# Designing a nanobody against a diguanylate cyclase

The target is a diguanylate cyclase from *Paludibacterium denitrificans*, possibly a single domain of it.

Target sequence: MCNKAHLLFIDLDGFKPINDQLGHEAGDQALIEVARRLKCTVGKNDFIGRLGGDEFVVILTQTTDHEDALSMARTLISAISIPMHILSAKIPRTLGASIGIVAISPGARNSNHDTDRSRSRNVSSETLG

Starting nanobody, numbered sequentially: QVQLVESGGGVVQPGRSLRLSCAASGSISIPRIVGWYRQAPGKQRELVASIRVLVDLKNYADSVKGRFTISRDNSKNTMYLQMNSLKPEDTAVYYCYAEYDNDPNLFHPNTDDYWGQGTQVTVSS

Backbone model:
Amino acid sequence: MCNKAHLLFIDLDGFKPINDQLGHEAGDQALIEVARRLKCTVGKNDFIGRLGGDEFVVILTQTTDHEDALSMARTLISAISIPMHILSAKIPRTLGASIGIVAISPGARNSNHDTDRSRSRNVSSETLG
Amino acid sequence: QVQLVESGGGVVQPGRSLRLSCAASGSISIPRIVGWYRQAPGKQRELVASIRVLVDLKNYADSVKGRFTISRDNSKNTMYLQMNSLKPEDTAVYYCYAEYDNDPNLFHPNTDDYWGQGTQVTVSS
Repeated sequence: MCNKAHLLFIDLDGFKPINDQLGHEAGDQALIEVARRLKCTVGKNDFIGRLGGDEFVVILTQTTDHEDALSMARTLISAISIPMHILSAKIPRTLGASIGIVAISPGARNSNHDTDRSRSRNVSSETLG
Repeated sequence: QVQLVESGGGVVQPGRSLRLSCAASGSISIPRIVGWYRQAPGKQRELVASIRVLVDLKNYADSVKGRFTISRDNSKNTMYLQMNSLKPEDTAVYYCYAEYDNDPNLFHPNTDDYWGQGTQVTVSS
């Protein structure tokens, strides 16, 4: 029972300096904390994945319109931007995020192979950050 | 296991106020969402107010906006519902609710939901 799905591509701002200044263990801690915050923020039926490095993906399955997806994206940025305590740092570190939003029409084409590339995905995109 | 205990319900006249409390015990983790639901006789349980805890984002049902305020005391693991300008339509059993993510190995939330036993609020002359 889902009107739309939205795919959020999340790219962390300020992650490389943590690795460079505080080492890879600190960077790993930051990524673990970001993942925790994403899980604490999305809905029960949403999905979170890591693409690698400082990139995450979220699949929103219960959004009714584009404004729902924008609201969640803003909430995710707020969660990521809360200062975090990292083992080797004397003061809390702050990350930001840039989020690309892509609307997906689940079930629009469930059996056709059709290669109409101009319209085959029913995709729209927006960047927030 | 997490146990939620409500208090503060009662019988009041229209226009008066009540404050409900919900104390949580048995968990050292921070909940994802806490909130209050209510159920009047013969009706479905409905959301009254909630907090998305990490970001302190509060939501209210339209029927209670401007009259009810949800809050949480992190140090006591207790949440509150301040109910002002009570109406007969607010008569219901009020339940506190908490939702915890308890599977660190998943890429999506896998949650345990906890409910209190309910406290009766009756608004009548």

Nothing here is measured in a lab: every structure and every effect comes from computational prediction.

## Trial 1

What does D103->S + P109->I do? Both are in CDR3 of the starting nanobody, which has no reliable placement on the target.

Result: A large predicted gain makes this the template, the design that further mutations build on. I109 rests against target K39, V42 and I48 and pairs backbones with D46, while S103 grazes K39. Replacing proline frees a backbone NH, which may help the loop dock, though neither mutation is tested alone.

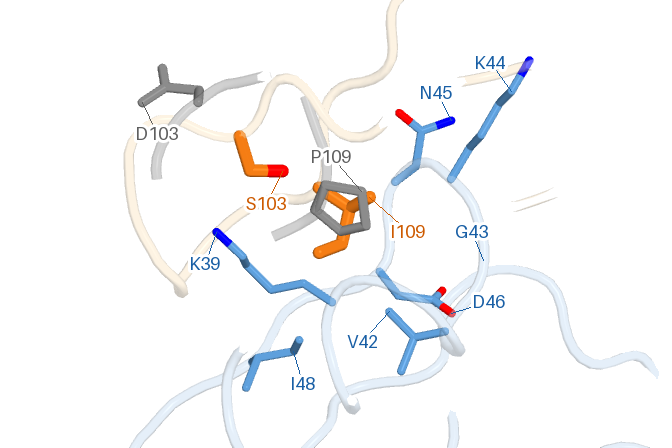
P109->I and D103->S near target K39, V42, D46 and I48, with old side chains gray, new ones orange and target residues blue. These views use one predicted model apiece and draw its polar contacts as dashes; the text counts only contacts that most of the models share.

## Trial 2

How does CDR2 respond to L54->V + V55->F + L57->H? L54 lies against target R37 and I82, V55 meets S78 and A79, and L57 brushes T75.

Result: Predicted affinity is much lower, and the template stays. The nanobody can no longer be placed reliably. Valine may be too short or phenylalanine too bulky for this largely helical surface.

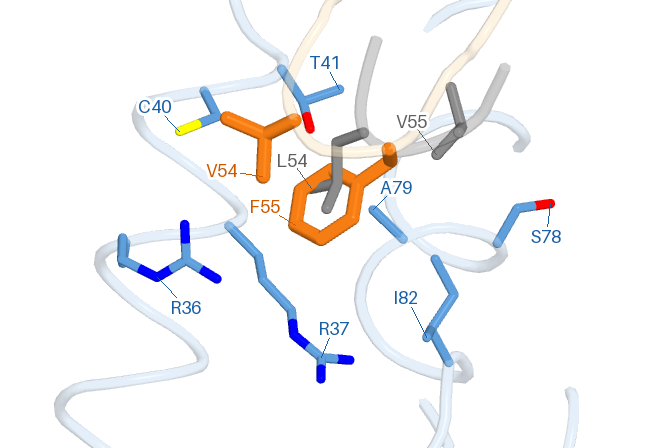
V55->F and L54->V near target R37, S78, A79 and I82.

## Trial 3

What follows from R32->H + D101->L? In CDR1, R32 touches target C40 and hydrogen-bonds to the backbone of K39 and V42. In CDR3, D101 forms a salt bridge with target K39.

Result: The pair is expected to hurt badly and is dropped. No dependable pose remains, plausibly because histidine lacks arginine's reach and leucine cannot pair with a charge.

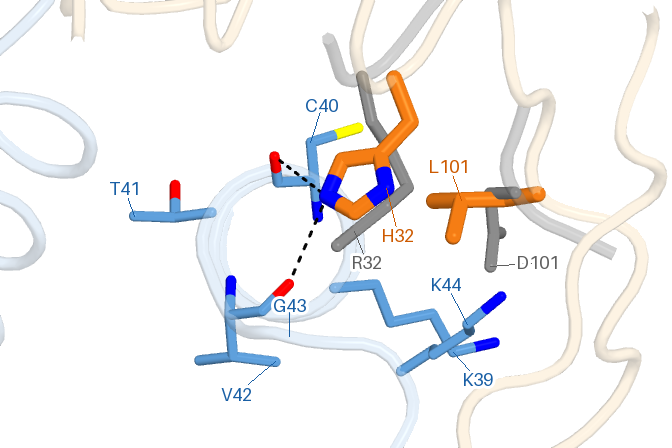
R32->H and D101->L near target K39, C40 and V42.

## Trial 4

What happens with L106->W? This CDR3 leucine contacts target A35, K39 and I48, and pairs backbones with I48.

Result: A large predicted loss leaves the template unchanged. W106 touches target A35, I48, G49 and F56, but the backbone bond goes, as do the bonds from binder Y97 and E99 to target K44. Fitting the big ring beside binder F107 may displace the loop.

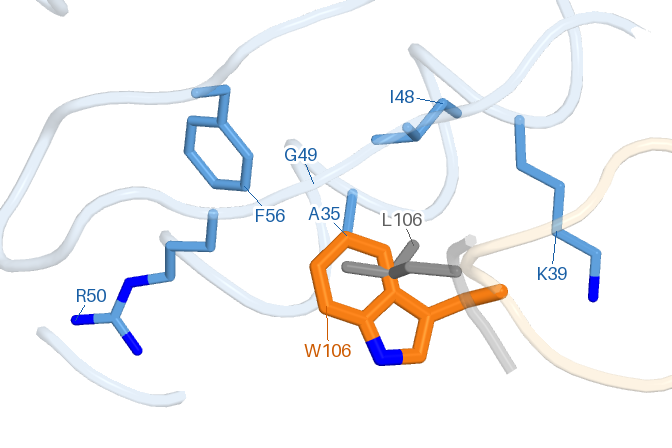
L106->W among target A35, I48, G49 and F56.

## Trial 5

What is the effect of L57->F in CDR2, where leucine only skims target T75?

Result: It is expected to hurt and is not kept. F57 sits more firmly against target T75, so the contacts do not explain the loss.

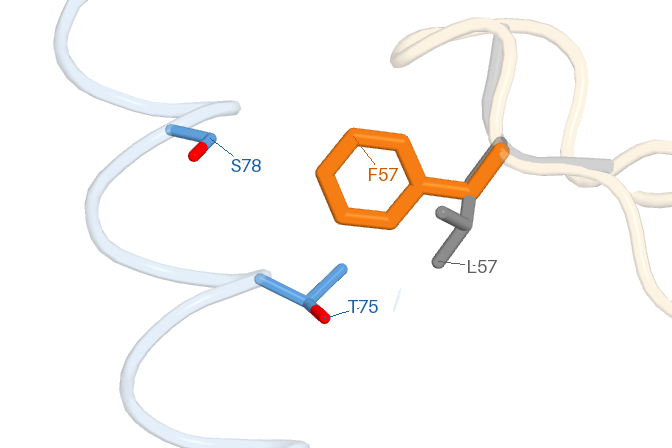
L57->F beside target T75 and S78.

## Trial 6

Does P31->L matter? This CDR1 proline has no lasting contact with the target.

Result: Predicted affinity is higher, and L31 joins the template. It makes no lasting contact either, but CDR3 shifts. Binder L106 trades target K39 and its backbone bond with I48 for contact with I32, F107 reaches target I48, and the N105 backbone bonds to target K39. The benefit is probably indirect, through loop shape.

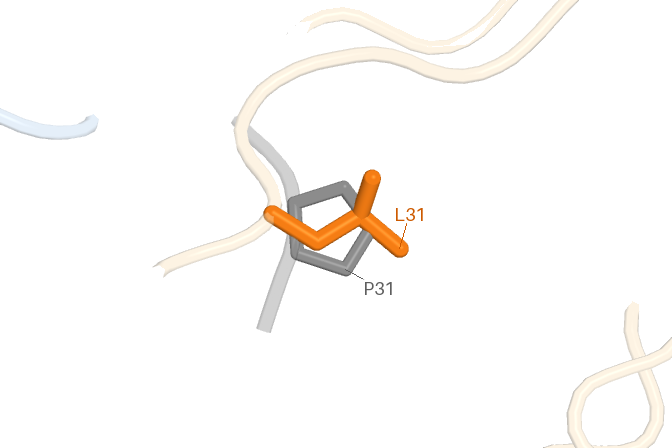
P31->L, with no target residue close enough to be drawn.

## Trial 7

What does L106->W + F107->L + T111->V do to CDR3? L106 touches target I32 and A35; F107 covers A35, I48, G49, R50 and F56; and T111 meets K44.

Result: This is a predicted gain, and all three enter the template. W106 spans target L31, I32, A35, R50 and F56, L107 retains G49 and F56, and V111 stays on K44. Binder E99 loses its salt bridge to target K44.

Compared with trial 4, the smaller neighbor may give tryptophan room in this mostly hydrophobic patch. Binder positions 31 and 111 also differ, so that explanation is tentative.

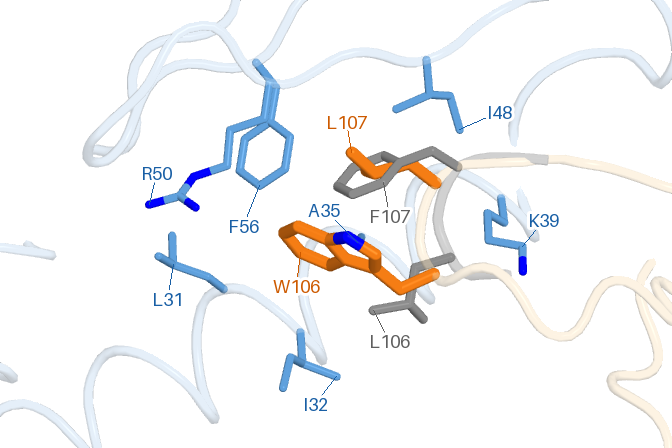
F107->L and L106->W near target L31, I32, A35, R50 and F56.

## Trial 8

How does R52->W + V111->M + D113->R fare? R52 in CDR2 hydrogen-bonds to the backbone of target C40 and T41. In CDR3, V111 touches target K44 and D113 forms a salt bridge with it.

Result: Predicted affinity is far lower, so the template stands. The placement becomes uncertain. Losing the arginine's hydrogen bonds and putting a positive charge near target K44 are both plausible causes.

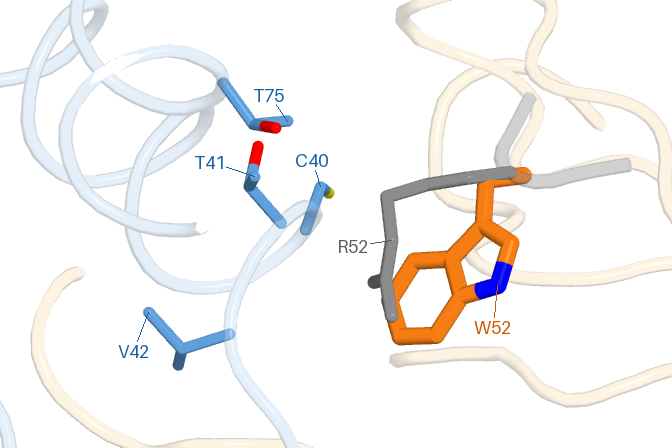
R52->W near target C40, T41 and V42.

## Trial 9

What about E99->Q, at a CDR3 position now only just touching target K44?

Result: Predicted affinity is essentially unchanged, and the template keeps E99. Glutamine makes the same faint contact. With the salt bridge already gone, the charge seems to matter little.

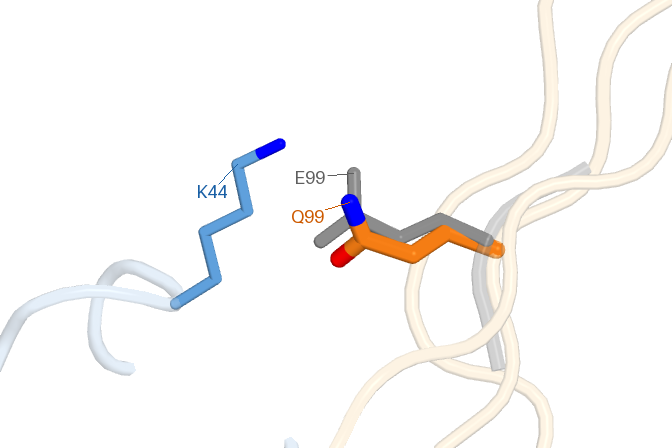
E99->Q beside target K44.

## Trial 10

What comes of S29->G + H108->I? S29 in CDR1 has no persistent target contact, while H108 in CDR3 bonds to target K39 through its backbone.

Result: The pair is expected to help and is carried forward. I108 keeps that bond, and G29 still has no persistent contact. Binder I30 gains contact with target R36, while R52 loses its bond to target C40. Glycine may let CDR1 settle closer, but the two effects cannot be separated.

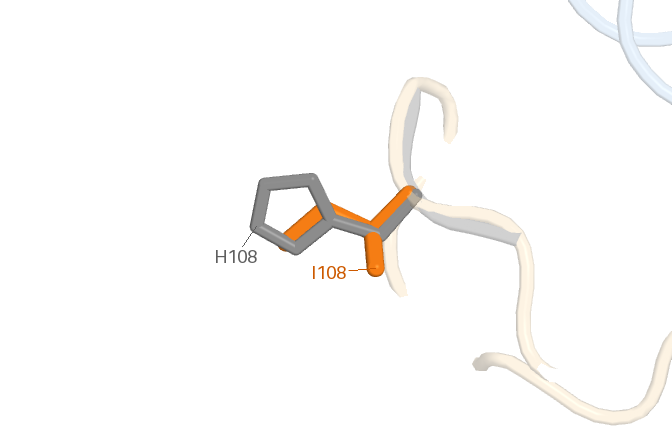
H108->I, with no target residue near enough to show.

## Trial 11

What does L107->Y change? This CDR3 leucine leans on target F56.

Result: A predicted loss keeps L107 in the template. Tyrosine meets target G49 and R50 instead, while binder W106 loses target L31 and I109 moves from target K39 to K44. A second large ring probably crowds the tryptophan, consistent with trial 4.

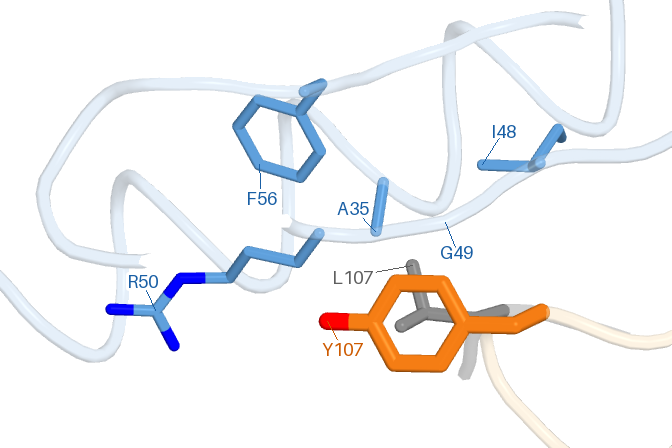
L107->Y near target G49, R50 and F56.

## Trial 12

How does R32->L + I109->L play out? R32 still bonds to the backbone of target K39 and V42 and touches C40. I109 contacts target K39 and I48.

Result: Predicted affinity is lower, and neither is kept. L32 retains target C40 but lacks the hydrogen bonds, and L109 swaps target I48 for K44. Binder R52 picks up bonds to the backbone of target C40 and V42, apparently without compensating.

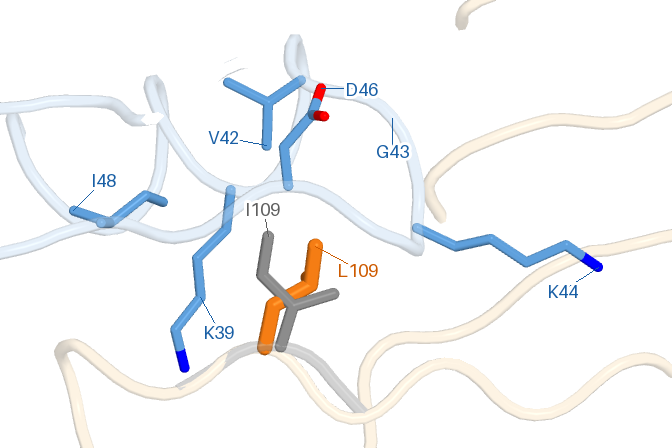
I109->L near target K39, K44 and I48.

## Trial 13

What happens with L54->R + Y97->F? L54 in CDR2 nestles among target R37, C40, A79 and I82, while Y97 in CDR3 grazes K44.

Result: These are expected to hurt greatly and are discarded. No trustworthy pose emerges. Arginine is the likelier cause, bringing a positive charge to a mostly nonpolar site beside target R37, though it is not isolated.

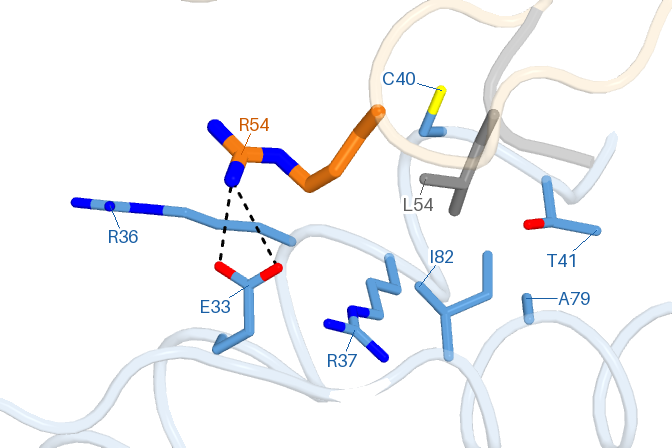
L54->R near target R37, C40, A79 and I82.

## Trial 14

What does L54->R + L57->F do within CDR2? L54 contacts target R37, C40, A79 and I82, and L57 lightly touches T75.

Result: The predicted loss is large, and the template is retained. R54 forms a salt bridge with target E33 but lies against the like-charged R36, while F57 spreads over target T75, S78, A79 and I82. Binder I30, R32 and W106 each lose a contact. Repulsion and a shifted pose may outweigh the salt bridge, and L57->F is already unfavorable alone in trial 5.

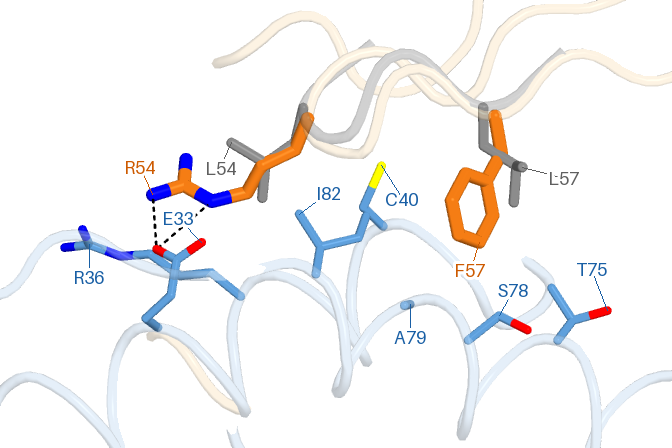
L54->R and L57->F near target E33, R36, T75 and I82, with the old binder laid onto the new pose.

## Trial 15

What is the effect of L54->Y + V55->Y + N105->W? In CDR2, L54 contacts target R37, C40, A79 and I82, and V55 meets A79. In CDR3, the N105 backbone bonds to target K39.

Result: Predicted affinity is much lower, and the set is dropped. The nanobody again lacks a reliable placement. Three larger aromatic side chains may exceed the available space, but their separate effects are unknown.

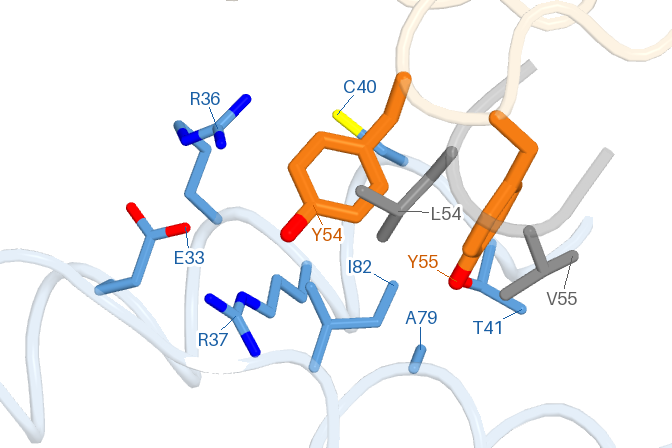
L54->Y and V55->Y near target R37, C40, A79 and I82.

## The final design

The best design is the template from trial 10. It carries S29->G + P31->L + D103->S + L106->W + F107->L + H108->I + P109->I + T111->V. Its interface is confidently modelled, and its predicted affinity is far higher than that of the starting nanobody.

Final sequence: QVQLVESGGGVVQPGRSLRLSCAASGSIGILRIVGWYRQAPGKQRELVASIRVLVDLKNYADSVKGRFTISRDNSKNTMYLQMNSLKPEDTAVYYCYAEYDNSPNWLIINVDDYWGQGTQVTVSS

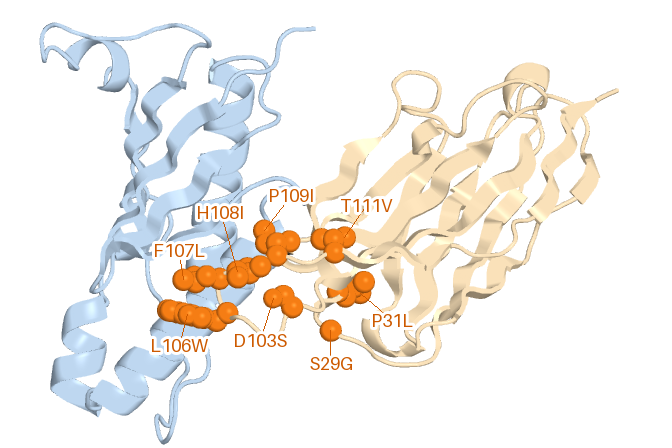
The whole final complex, with the target pale blue, the binder pale orange and side chains that differ from the start as orange spheres.

## What this target wants from a binder

The predictions favor hydrophobic side chains of matched size. Binder W106 covers target L31, I32, A35, R50 and F56, with the smaller L107 beside it and I109 against target I48. In CDR2, L54 fits among target R37, C40, A79 and I82, and V55 meets A79.

They also favor polar partners for target residues K39 to K44. Binder D101 and D113 pair with target K39 and K44, while R32 and R52 bond to the target backbone between them. The backbones of binder S103, N105 and I108 also engage target K39. Designs fare better after proline is replaced at binder positions 31 and 109, although only the first change is tested alone.

The predictions argue against phenylalanine at binder position 57 and a second aromatic ring beside W106. They also discourage replacing L54, V55, R32, R52, D101 or D113, with the caution that these are only ever mutated in combinations.